Engineer: The target is the EKC/KEOPS complex subunit PCC1 from Ogataea: MVFSHRLSYRIPFCSAKQARIAQGSLQPDPTLKPSELQAVYTVDDNVLTITFDGVSERVIRVAANNTIENLKTVIECLEEFEIKSC

The starting design is a 63-residue minibinder: MSERFLRIMLRVLRERVRSPERRARIRRRVAEAGEISFEGFSEAEIEEMVEDYMDLMIKLDEQ

Computed backbone of the complex, before any changes:
């Protein structure tokens, strides 16, 4: 399958620990359809990189929206528990 | 950083972040992290995705 769409986000957390916590919280949803979408989550220092490859804009947009919402929740948790803020 | 991404980022920051210091901090942080990339999307889709990204970056700065 050749994917025609790609989106890559780069999210600079305050620390490598925060980036790894975020990565762990985003691990693949069991309902992912690998023939339609592939998502890769990597951490380098304090930067979480999220790359989506998908068959259409719609498939990527749904995945990206879900991921952004999950990340907002993670950020709120990091603030609430005072796990290293900027 | 592409001119399109920069233009959208500056607009969102101007609309949603009042403090010049916060705007500068967010801009610097995004620049250091690297540009997001989008392949195969229309202009309108790119604007929406960059806006969503910037909302996240603004929230991260509120941390």
């Amino acid at each position: 399958m050749v994917f025609s769409h790609r989106l890559s986000y780069r999210i600079p957390f305050c620390s490598a620990k925060q980036a790894r916590i975020a990565q762990g919280s985003l691990q693949p949803d069991p309902t992912l359809k690998p023939s339609e979408l592939q998502a890769v989550y990597t951490v380098d220092d304090n930067v979480l990189t999220i790359t989506f490859d998908g068959v259409s804009e719609r498939v990527i947009r749904v995945a990206a929206n879900n991921t952004i919402e999950n990340l907002k929740t993670v950020i709120e948790c990091l603030e609430e528990f005072e796990i290293k803020s900027c | 950083m592409s001119e399109r991404f920069l233009r959208i980022m500056l607009r969102v920051l101007r609309e949603r972040v009042r403090s010049p210091e916060r705007r500068a901090r967010i801009r610097r942080r995004v620049a250091e992290a690297g540009e997001i990339s989008f392949e195969g999307f229309s202009e309108a889709e790119i604007e929406e995705m960059v806006e969503d990204y910037m909302d996240l970056m603004i929230k991260l700065d509120e941390q």

How does it sit?

Analyst: All structures and binding effects here are computed, with nothing measured. The binder's strand pairs with the target's at Arg6 and Ser8, and its third helix lies across target residues including Tyr9, Arg61 and Ile75.

Engineer: What about changing the binder's loop phenylalanine 41 to leucine and third-helix tyrosine 53 to leucine?

Analyst: The pair is predicted to be neutral, so the start remains our reference, the best design so far. Position 41 loses target Arg6 and Ile60. Leu53 still meets target Tyr9 but lacks the hydroxyl to bond with Arg10's backbone.

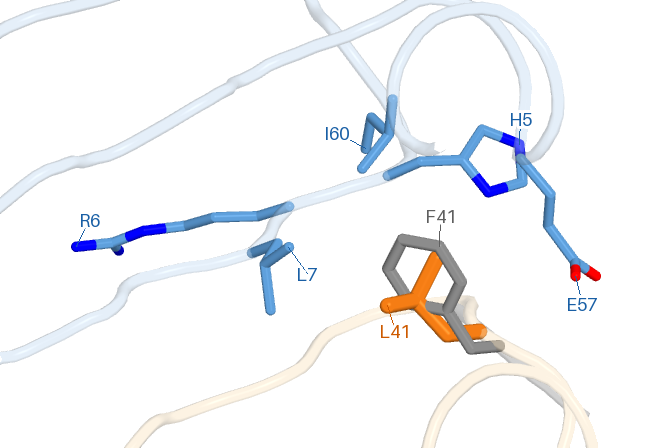
Phenylalanine 41 (gray) to leucine (orange), with target residues including His5, Leu7 and Glu57 in blue. Each close-up shows one of several predicted models, with close polar atoms joined by dashes; the text follows the consensus of the predictions, so the two can differ.

Engineer: And serine 37 to glutamate, in the strand?

Analyst: Predicted affinity increases, making this mutant the reference. Glu37 keeps the backbone hydrogen bond to target Ser8 and now also rests against it, which may contribute.

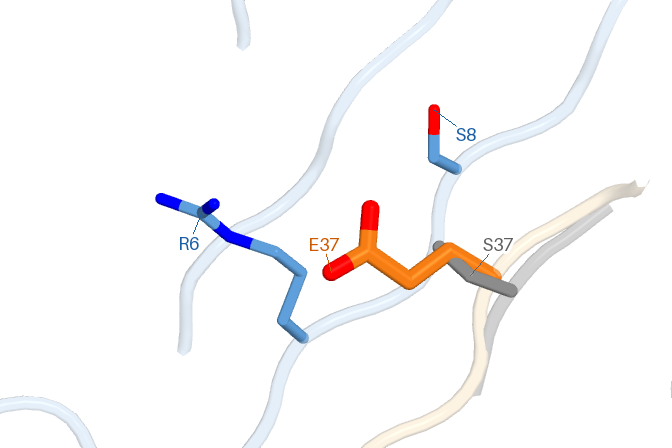
Serine 37 to glutamate, beside target Arg6 and Ser8.

Engineer: Second-helix arginine 29 to tryptophan, with phenylalanine 41 to methionine?

Analyst: This is predicted to be harmful. Trp29 touches target Pro12 without arginine's hydrogen bond, and Met41 loses target His5, Arg6 and Leu7. Either mutation could be responsible.

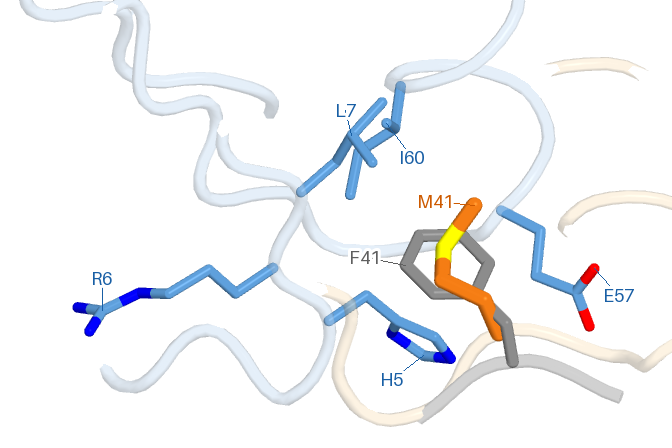
Phenylalanine 41 to methionine, with target His5, Glu57 and Ile60.

Engineer: Loop arginine 18 to lysine, with glutamate 43 to proline?

Analyst: They are predicted to be beneficial, and both join the reference. Neither position holds a lasting target contact, so the interface offers no explanation. Proline might steady the start of the third helix.

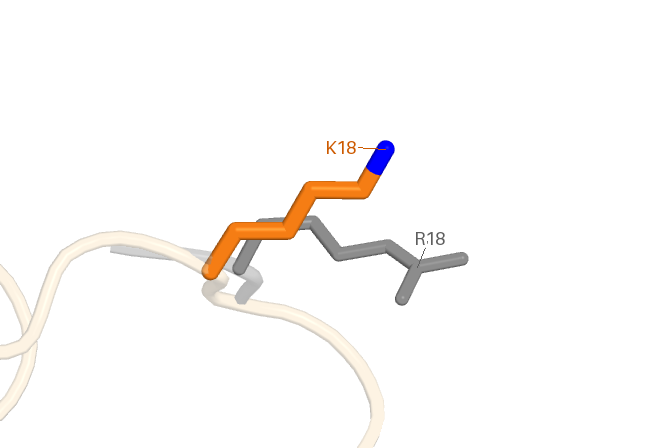
Arginine 18 to lysine, with no target residue nearby.

Engineer: Leucine 56 to methionine, in the third helix?

Analyst: Predicted affinity decreases sharply. Met56 retains target Ile11 and Leu71 but loses Lys72 and Ile75. Branched leucine apparently fills this largely hydrophobic site better than a flexible, unbranched chain.

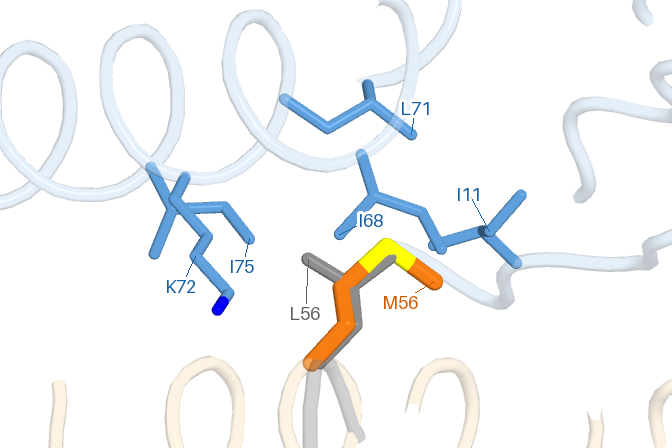
Leucine 56 to methionine, among target Ile11, Leu71, Lys72 and Ile75.

Engineer: In that helix, methionine 49 to isoleucine and leucine 56 to lysine?

Analyst: This mutant is less likely to bind, by the model. The pose shifts, and Lys56 trades leucine's partners for target Asn65, Ile68 and a salt bridge with Glu69, perhaps because burying a charge is costly. Ile49 also loses a backbone hydrogen bond to target Tyr9.

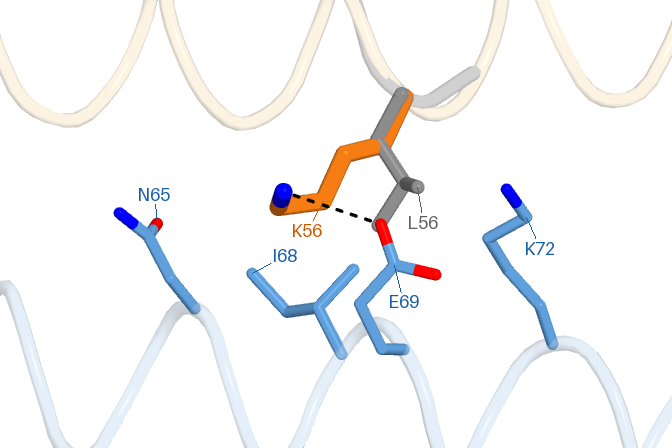
Leucine 56 to lysine near target Asn65, Ile68 and Glu69, with the old binder overlaid on the new pose.

Engineer: Earlier in the helix, glutamate 45 to aspartate and glutamate 48 to glycine?

Analyst: Together they are predicted to be deleterious. The salt bridge to target Arg61 passes from position 48 to Asp45, which remains near the like-charged target Glu57. Glycine may also loosen the helix.

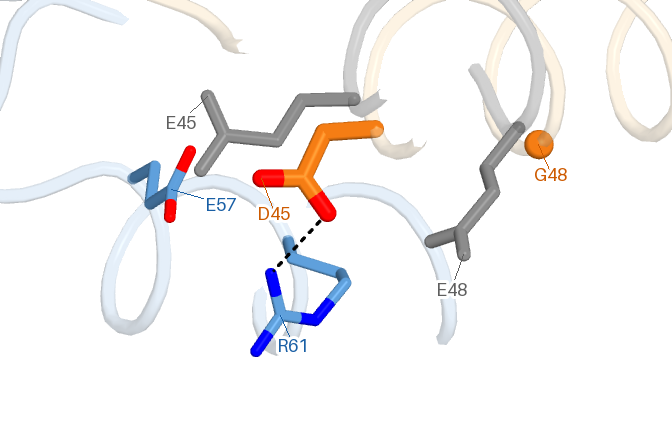
Glutamate 45 to aspartate and glutamate 48 to glycine, by target Glu57 and Arg61.

Engineer: What does tyrosine 53 to tryptophan do?

Analyst: It is predicted to be very damaging. Trp53 keeps target Tyr9 and the bond to Arg10's backbone but no longer lies against Arg10, and binder Met49 loses its bond to Tyr9. The larger ring may fit poorly here.

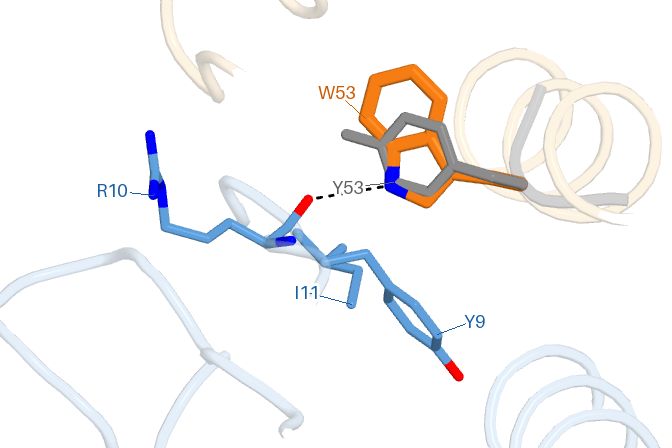
Tyrosine 53 to tryptophan, beside target Tyr9, Arg10 and Ile11.

Engineer: Strand glutamate 35 to alanine, with third-helix aspartate 61 to serine?

Analyst: Predicted affinity decreases. Ala35 pairs with target Arg10's backbone, and position 61 has no regular partner either way. Contacts with target Arg6, Ser8 and Tyr9 lapse elsewhere, but the cause is unclear.

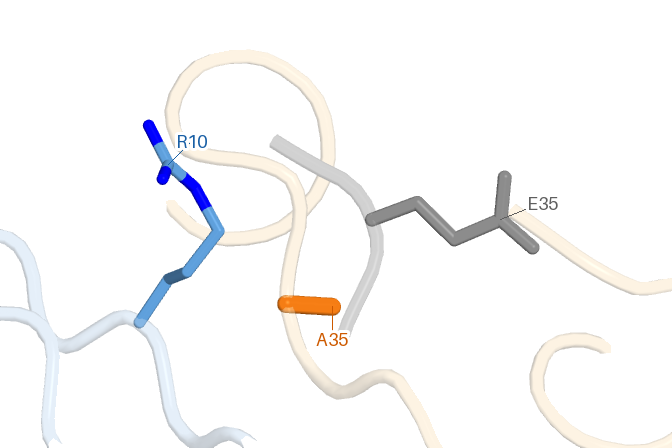
Glutamate 35 to alanine near target Arg10, with the old binder overlaid on the new pose.

Engineer: Phenylalanine 41 to isoleucine, alone?

Analyst: That is predicted to be tolerated, and the reference stands. Ile41 retains only target Glu57, suggesting the ring's wider contacts are dispensable.

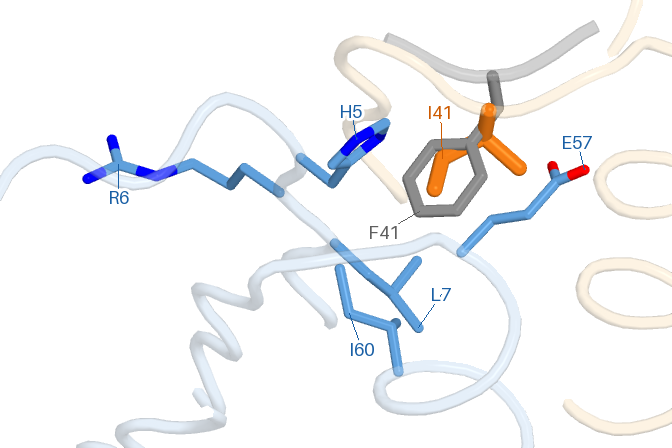
Phenylalanine 41 to isoleucine, with target His5, Leu7 and Glu57.

Engineer: Glutamate 37 to leucine, with terminal glutamine 63 to threonine?

Analyst: The combination is predicted to be harmful. Leu37 keeps target Ser8, and Thr63 keeps target Ile75 and Glu79, so their contacts do not explain the decline.

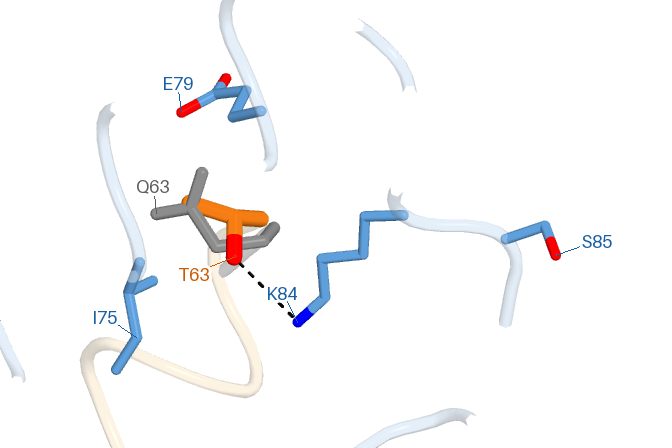
Glutamine 63 to threonine, near target Ile75 and Glu79.

Engineer: Strand isoleucine 36 to valine, with phenylalanine 41 to leucine?

Analyst: This mutant is more likely to bind, by the model, and becomes the reference. Val36 still touches target Tyr9, Leu41 keeps target His5, Leu7 and Glu57, and binder Glu35 gains backbone pairing and packing with target Arg10. Smaller side chains may let the strand settle, though neither mutation can be credited alone.

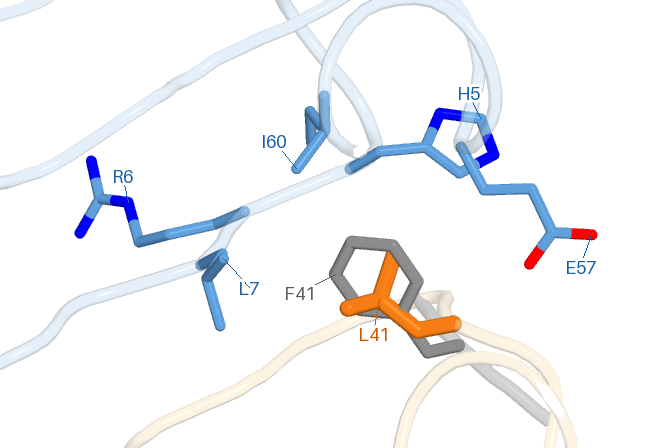
Phenylalanine 41 to leucine, beside target His5, Leu7 and Glu57.

Engineer: Valine 36 to lysine and glutamate 45 to valine?

Analyst: These are predicted to be strongly deleterious. Lys36 still meets target Tyr9, but binder Glu35 loses its pairing with target Arg10, and Val45 cannot keep the salt bridge Glu45 now makes with target Arg61. Both the new charge and the missing one could matter.

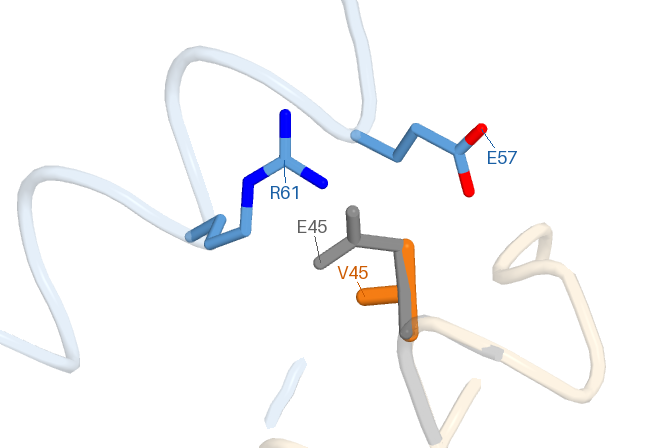
Glutamate 45 to valine, by target Glu57 and Arg61.

Engineer: Along the strand, glutamate 35 to serine and glutamate 39 to histidine?

Analyst: The pair is predicted to be harmless, leaving the reference unchanged. Backbone bonds to target Arg10 and Arg6 persist, and such bonds need no particular side chain.

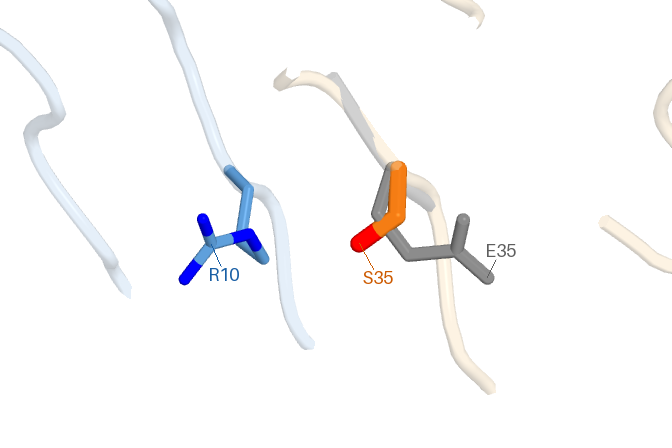
Glutamate 35 to serine, beside target Arg10.

Engineer: Glutamate 37 to threonine and glutamate 39 to asparagine?

Analyst: Here predicted affinity decreases. Their backbone bonds to target Ser8 and Arg6 survive, but binder Glu35 unpairs from target Arg10 and binder Tyr53 loses target Ile11. The cost may be indirect.

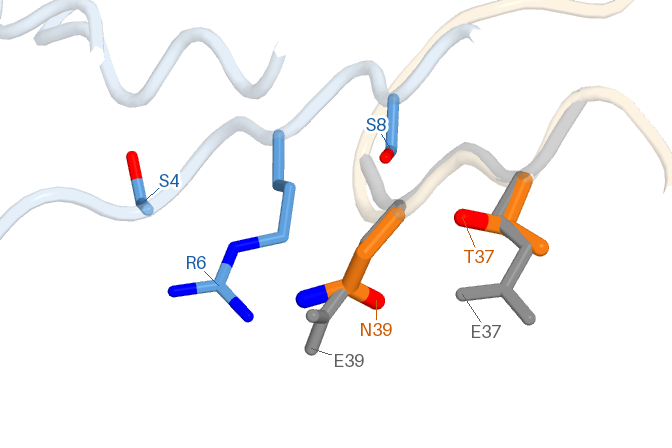
Glutamate 37 to threonine and glutamate 39 to asparagine, with target Ser4, Arg6 and Ser8.

Engineer: Leucine 41 to methionine, with third-helix methionine 57 to phenylalanine?

Analyst: By the model, this mutant is far less likely to bind. Met41 exchanges target His5, Leu7 and Glu57 for Ile60. Phe57 stays on target Pro12, but neighbouring binder Leu56 loses target Ile75, possibly nudged by the rigid ring.

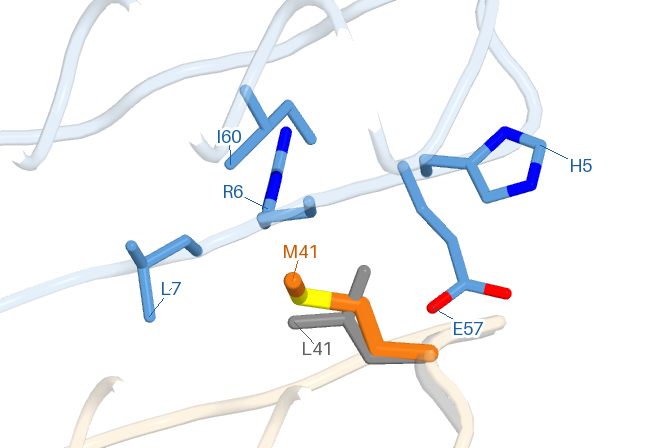
Leucine 41 to methionine, with target His5, Leu7, Glu57 and Ile60.

Engineer: And glutamate 37 to arginine?

Analyst: The charge reversal is predicted to be neutral, so Glu37 stays. The backbone bond to target Ser8 holds, and negative charge appears unnecessary here.

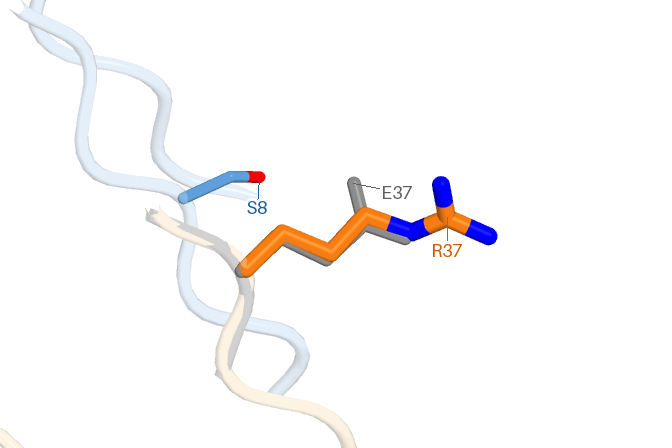
Glutamate 37 to arginine, beside target Ser8.

Engineer: Which design is best overall?

Analyst: The one carrying Lys18, Val36, Glu37, Leu41 and Pro43, predicted to be far more likely to bind than the start: MSERFLRIMLRVLRERVKSPERRARIRRRVAEAGEVEFEGLSPAEIEEMVEDYMDLMIKLDEQ

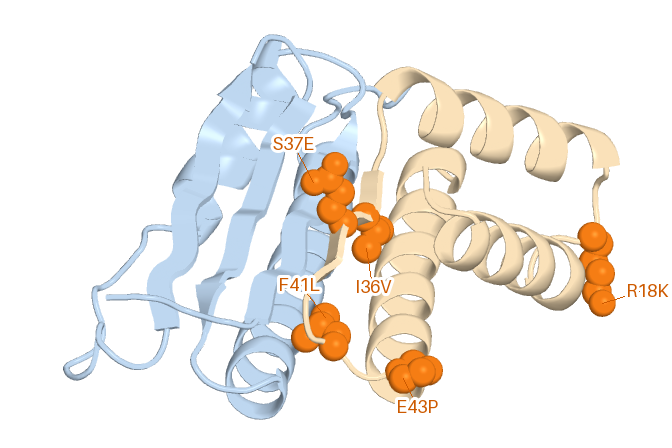
The final complex, with the target pale blue, the binder pale orange and the mutated side chains as orange spheres.

Engineer: What does this target want from a binder?

Analyst: The predictions favor a strand whose backbone at 35, 37 and 39 pairs with target Arg10, Ser8 and Arg6, with a long charged side chain of either sign at 37. They favor compact hydrophobic residues together at 36 and 41, and the Lys18 and Pro43 pair outside the interface.

On the helix, they favor leucine at 56 against target Ile11, Leu71 and Ile75, and tyrosine at 53 beside target Tyr9. The best design also keeps Met49 on target Leu7 and an acidic partner for target Arg61. Binder Lys59 and Leu60 extend the interface, but no mutant tests them.

The clearest things to avoid are methionine at 56 and tryptophan at 53. Lysine at 36 or 56, methionine at 41 and removing the acid at 45 or 48 also fare poorly in the predictions, though each appears only alongside another mutation.